Side chains at the interface of a minibinder and a DUF2785 protein

A tyrosine on a target helix marked the site studied here, where leucines and a cysteine formed a nonpolar patch with acidic residues nearby. The target was a DUF2785 domain-containing protein from Bacillales, and its partner was a 71-residue minibinder. All structures and outcomes below came from a structure prediction model, and real binding may differ.

Target sequence: MASLNTVVPLEANLLKKTLIDKQGWDKENELVLIKSMMVHIGSPDGELRDRLIYGAFCDLVLGDEIEANILSEMLKSCLNEQMLFKGIGESGTDSVFTRSFTSLLIALILHSDNQKDFLSRELIFEVKDQLISYITLEKDLRGFVVDKGWAHSIAHIADAFDELTKNKKITADDYEELANVLWKKIFITDYIYIHDEEERILIPLLETLKQGLPYEVMQGFVENIPVELEGQKGQLAEENYWYLYANCKKFLKSFYVEIDNDPDLLPLQKSIGACLSEI

Starting binder sequence: MERFFTPEERRAYKAILREAAKGRLNKARQARDLVRWLDFVEEHGDDDDEVDASFLYFLFRQVNRMMESLQ

In silico complex, binder last:
């Protein structure tokens, strides 16, 4: 049985030329190409990382060009210290690109599993635990990076959480935990989200409600915000408090607008409005 | 451009989204934004510097989400 561990990856320049020319994709070169794209997934060259490598993964995974056993092997590799967790905790370094684009590859593979159900329940639970660990630990919150393109780590992991939340192997017992960790990532004190990251987080949050999380759980999160902000006002440096306040207020406004016209969520929307009036 | 939608699909989805944009404040805003982004992709889809694959995947998911909500 062929394995990604048995092939030598291409160097970045040769991989880039191969992907631009769109030649050389065939059964004999498939593992070398996949391995090469995974090794270079975090390239600081935005054209290679995003347009070429991620573009190729989109084509291959969404086009059903990769066998299920190879997709499973790819997903297991994504969860390791050289991919999803590479340099975890660093901020302002190029390691974010590996973490962020690995998050997108995880989202693609989970999307495929949501359609074709080929991953084991055990692997899905491991993915859940690792995504929770990752979003808790990620400190590099940049969106667009001049000359290098999108980092967008939080937006990209939110995509993975959305696909995970839709997965049939995830059960009602998990939705509150998923919502809680996504919610906590809004309360950032040392950065202001400026590229709609709070709206990207909102997508999987709303998916937990669609999947059956009672809105009263989310309502409780919202109703706790005024107390949390008042407590933090006494603890944080003034500048950091206003970052927290800005992120929170932007999110609440987006949340309010997004659930407008959903009569089942009217009590939640009213709680959001009351919160916005109080803070 | 055909990675996620054919030209025929894009035209069909834009027509449906434009009709949806007439009715509800929140959905109207979302539908107009999606139409603008589909137009941008169609106009610049072959330009390596302006259309990133991560944006295309995000757009793909948003169009599908909106189409589901219109049922």

In the starting design, the binder's third helix laid Tyr57 against the target's Tyr54, Cys58, Leu62 and Leu108. Farther along that helix, Arg61 faced the target's acidic residues, while the second helix and the loops supplied other contacts. Each step made one or more replacements in the best design so far and was judged against it.

Step 1, F58L, made the binder far less likely to bind, by the model. The binder's Phe58, in the third helix, had rested against the target's Arg200, and the variant could not be placed reliably. Leucine is also nonpolar, but it lacks the flat aromatic face that may have suited the arginine.

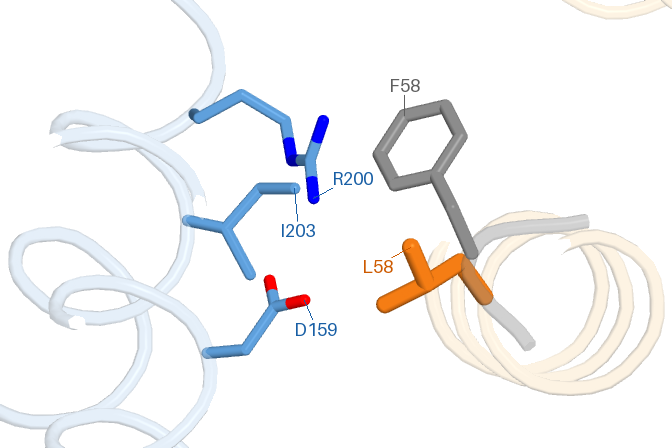
F58L laid onto the earlier pose, with the old side chain gray, the new one orange, and target residues Asp159, Arg200 and Ile203 blue. These views use one predicted model apiece and draw its polar contacts as dashes; a bond that most other predictions lack is treated as absent in the text.

Step 2 was R61W, and its predicted effect was strongly negative. The binder's Arg61 had formed salt bridges with the target's Asp159, Asp162 and Glu163. With tryptophan, no dependable arrangement emerged, plausibly because a bulky, neutral ring cannot balance a cluster of carboxylates.

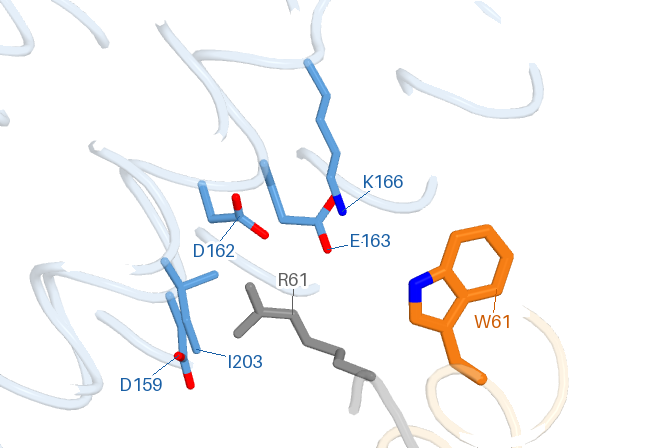
R61W laid onto the earlier pose, near target residues Asp159, Asp162, Glu163 and Lys166.

With R61H in step 3, binding was again far less likely, by the model, and the binder's placement was uncertain. Histidine is polar, but shorter than arginine and mostly uncharged at neutral pH. Together, the two replacements suggested that this acidic patch called for a positive charge on a long side chain.

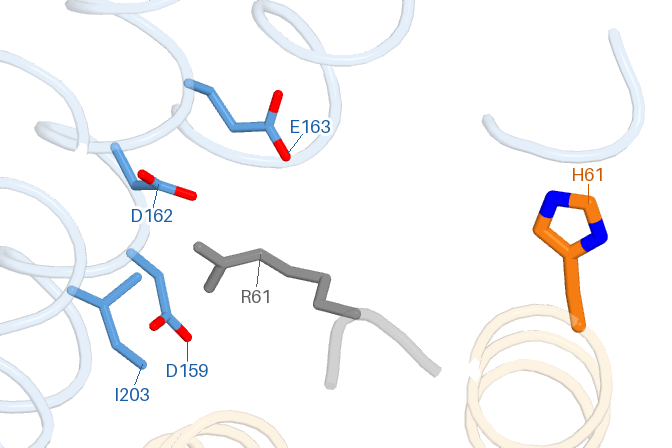
R61H superimposed on the earlier pose, beside target residues Asp159, Asp162 and Glu163.

Step 4, D48M, had a large negative predicted effect. Asp48, in a binder loop, had made a salt bridge with the target's Arg51. Methionine cannot supply that negative charge, which may be why the model found no convincing way to seat the variant.

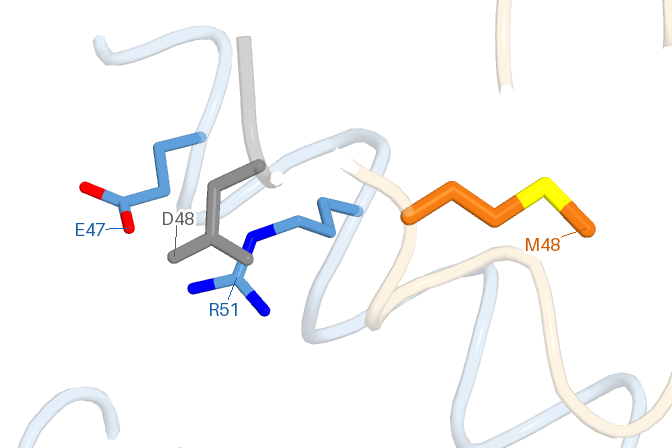
D48M laid onto the earlier pose, with target residues Glu47 and Arg51.

In step 5, Q30R+F58R left the design much less likely to bind, by the model. The binder's Gln30, in the second helix, had hydrogen-bonded to the target's Glu258, and its Phe58 had leaned on the target's Arg200. Repulsion between that residue and the new Arg58 was a possible cause, but the modelled complex was unreliable and the replacements were not separated. The starting design remained the best so far.

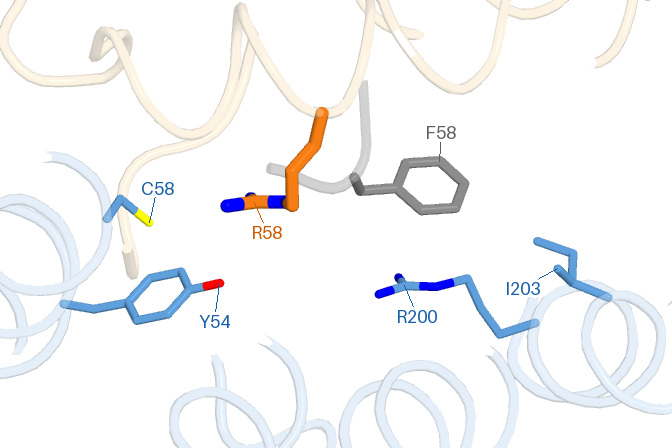
F58R superimposed on the earlier pose, with target residues Tyr54, Cys58, Arg200 and Ile203.

Step 6 was L25G, and its predicted effect was strongly positive. Leu25, in the binder loop just before the second helix, had only grazed the target's Asn261, and glycine made no lasting contact. Elsewhere, the binder's Phe60 came to rest on the target's His111, and its Arg61 packed against the target's Glu163. The local contacts did not explain so large a gain. Glycine permits backbone angles that leucine disfavors, so it may have let the helices settle better. L25G was carried forward.

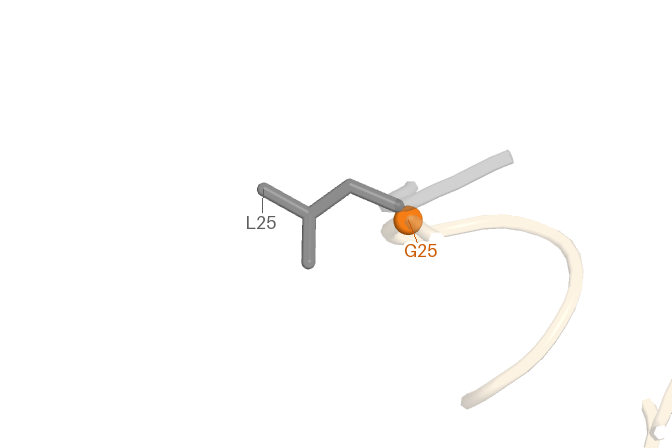
L25G in close-up, with no target residue near enough to be drawn.

Step 7, F4I+D49E, made binding far less likely, by the model. Among the binder's loop residues, Phe4 had covered the target's Cys58 and Leu62, and Asp49 had made a backbone hydrogen bond to the target's Arg51. Neither new residue held a contact, and the binder sat differently on the target. Losing the ring from the nonpolar patch was the likelier cause, although F4I was never tested alone.

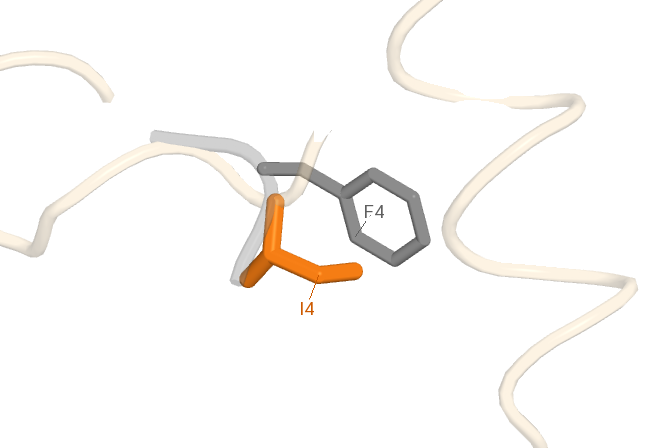
F4I with the old binder laid onto the new pose and no target residue close enough to show.

After Y57F in step 8, the design was more likely to bind, by the model. In the best design so far, the binder's Tyr57 had touched the target's Tyr54 and Leu108 but no longer showed its original hydrogen bond to the target's Glu163. Phenylalanine kept that packing and also reached the target's Ala107 and His111. Burying an unpaired hydroxyl is costly, so removing it may have suited this largely nonpolar pocket. The binder's Phe58 also gained contact with the target's Ile203, while its Ser54 and Arg61 lost some packing. Y57F was kept alongside L25G.

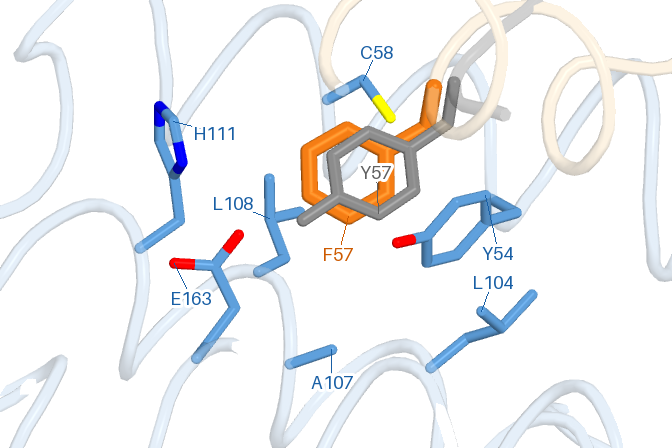
Y57F among target residues Tyr54, Ala107, Leu108, His111 and Glu163.

For step 9, N26G+D33R, the predicted effect was positive. Both positions lay in the binder's second helix. Asn26 had touched the target's Val257 and hydrogen-bonded to its Glu258, whereas Gly26 made a backbone-to-backbone hydrogen bond with the target's Asp260. Asp33 had lacked a regular partner, and Arg33 formed a salt bridge with the target's Glu199. Nearby, the binder's Arg24 and Arg29 gained contacts with the target's Asn261 and Val257, respectively, while the binder's Gln30 lost its hydrogen bond. A closer backbone approach, the new charge pair or both could have been responsible. Both replacements were carried forward.

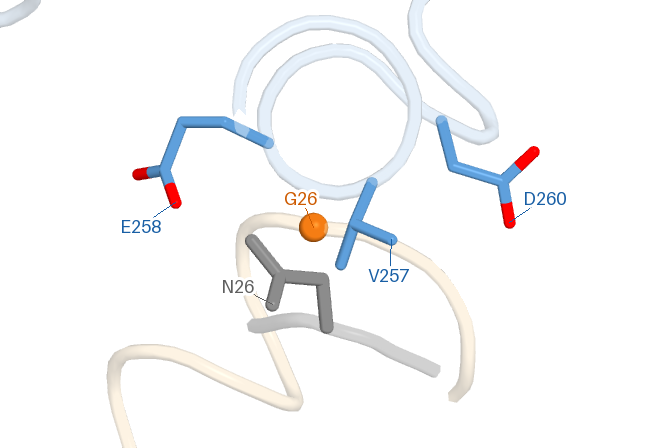
N26G beside target residues Val257, Glu258 and Asp260.

Step 10, D49V+R65K, left the design about as likely to bind as before, by the model. The binder's Asp49 had by now formed a salt bridge with the target's Arg51, which valine gave up. In the third helix, Lys65 preserved the arginine's salt bridges to the target's Asp162 and Glu207. Either positive side chain seemed to serve there, and the loop's salt bridge appeared dispensable, unless opposing effects cancelled. Neither replacement was kept.

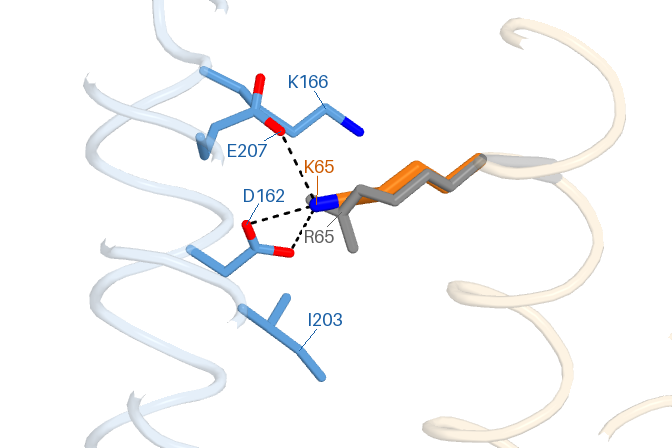
R65K with target residues Asp162, Lys166, Ile203 and Glu207.

The predicted effect of D49E alone, in step 11, was neutral. The longer glutamate only brushed the target's Arg51, where aspartate had made a salt bridge. This again suggested that the pairing contributed little, and it pointed toward F4I as the trouble in step 7, though the surrounding sequence had since changed. The binder retained Asp49.

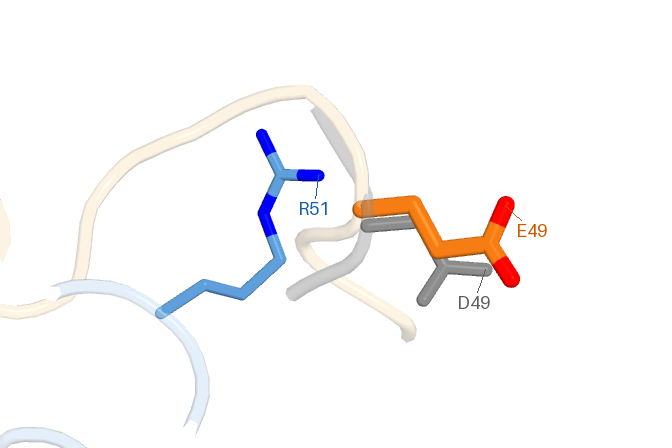
D49E next to target residue Arg51.

Step 12 combined D52K+Q62I, with a strongly negative predicted effect. The binder's loop residue Asp52 had lain against the target's Asp50 despite their like charges, and Gln62, in its third helix, had scarcely reached the target's Ile203. Charge alone would have favored lysine, yet the variant had no trustworthy placement, so the contacts did not explain the result. Aspartate often caps the start of a helix and may have done so here, but Q62I could not be ruled out.

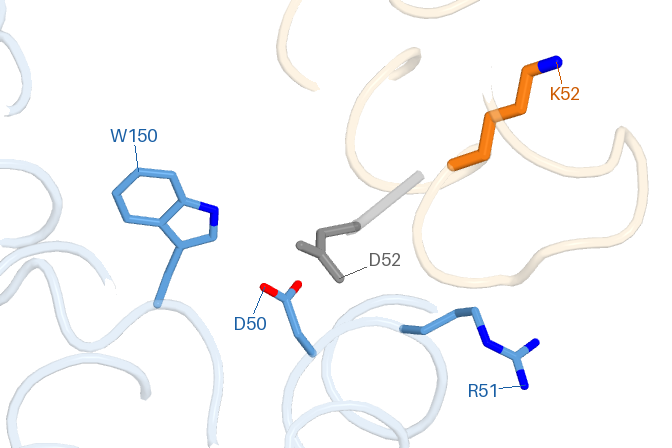
D52K laid onto the earlier pose, near target residues Asp50, Arg51 and Trp150.

R33E+F57V, in step 13, made the binder much less likely to bind, by the model, and left its position unresolved. The binder's Arg33 had paired with the target's Glu199, which a glutamate would tend to repel. Its Phe57 had spanned the target's Tyr54, Cys58, Leu62, Leu108 and His111, a pocket that valine was probably too small to fill. Either change might have sufficed.

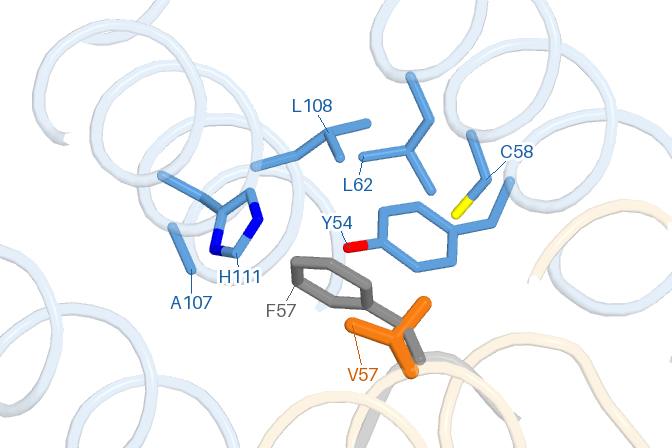
F57V superimposed on the earlier pose, among target residues Tyr54, Cys58, Leu62, Leu108 and His111.

In step 14, R3K had essentially no predicted effect. Near the binder's amino terminus, lysine kept the arginine's packing and salt bridge with the target's Asp59 and added a hydrogen bond to the backbone of the target's Gly55. The shared positive charge probably made them interchangeable, and Arg3 stayed.

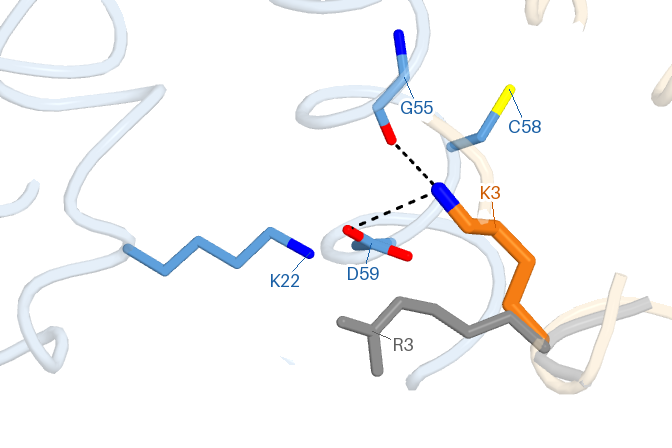
R3K with target residues Lys22, Gly55, Cys58 and Asp59.

Step 15, E68A, made binding neither more nor less likely, by the model. Glu68, near the end of the binder's third helix, had formed a salt bridge with the target's Lys210 in the starting design but now only skimmed it. Alanine lost this marginal contact at no apparent cost and was not adopted.

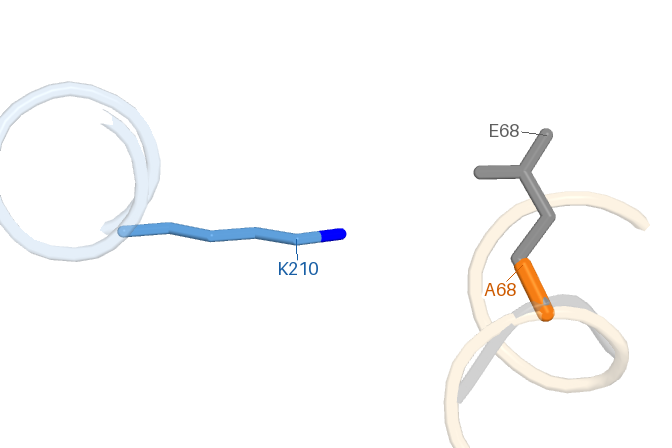
E68A near target residue Lys210.

For F58W+M67I in step 16, the predicted effect was about neutral. The binder's Trp58 lay against the target's Arg200 and Ile203 as phenylalanine had, and its Gln30 regained a hydrogen bond to the target's Glu258. Position 67, in the third helix, did not engage the target with either side chain. Set beside the earlier leucine and arginine variants, this suggested a preference for an aromatic ring at position 58. Neither replacement was retained.

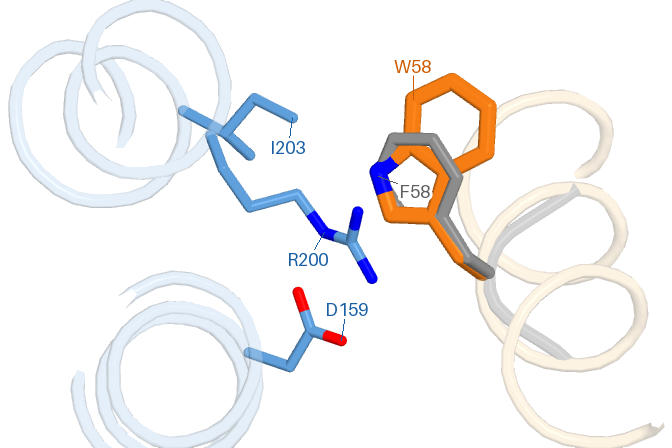
F58W beside target residues Asp159, Arg200 and Ile203.

The best design overall was the one from step 9, carrying L25G+N26G+D33R+Y57F. By the model, it was far more likely to bind than the starting design, and its interface was predicted with confidence.

Final binder sequence: MERFFTPEERRAYKAILREAAKGRGGKARQARRLVRWLDFVEEHGDDDDEVDASFLFFLFRQVNRMMESLQ

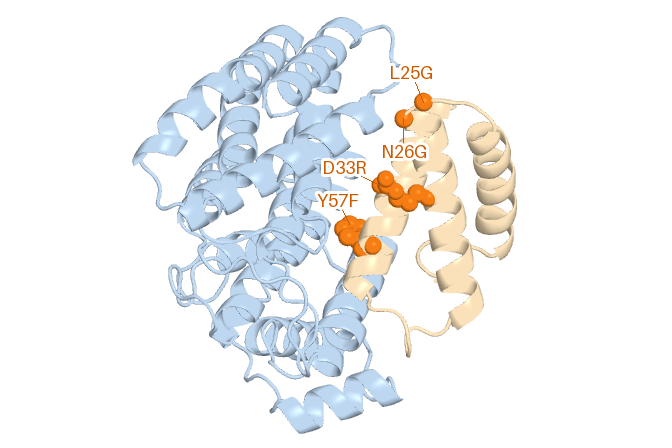
The whole final complex, with the target pale blue, the binder pale orange and the side chains that differ from the start as orange spheres.

For this target, the predictions favored a binder helix that combined aromatic packing with positive charge. Phenylalanine at binder position 57 suited the pocket around the target's Tyr54 and Leu108, an aromatic ring at 58 suited the target's Arg200 and Ile203, and arginine at 61 matched the target's Asp159, Asp162 and Glu163. Around this core, they favored glycine at binder position 25 and, as a pair, glycine at 26 with arginine at 33. Binder positions 3 and 65 accepted lysine in place of arginine, while 49 and 68 tolerated the loss of their charge.

The predictions argued against nonaromatic residues at binder position 58, neutral rings at 61 and, at least in the starting design, methionine in place of Asp48. On the less direct evidence of paired replacements, they also favored keeping the binder's Phe4 and Asp52, and avoiding a small side chain at 57 or a negative charge at 33.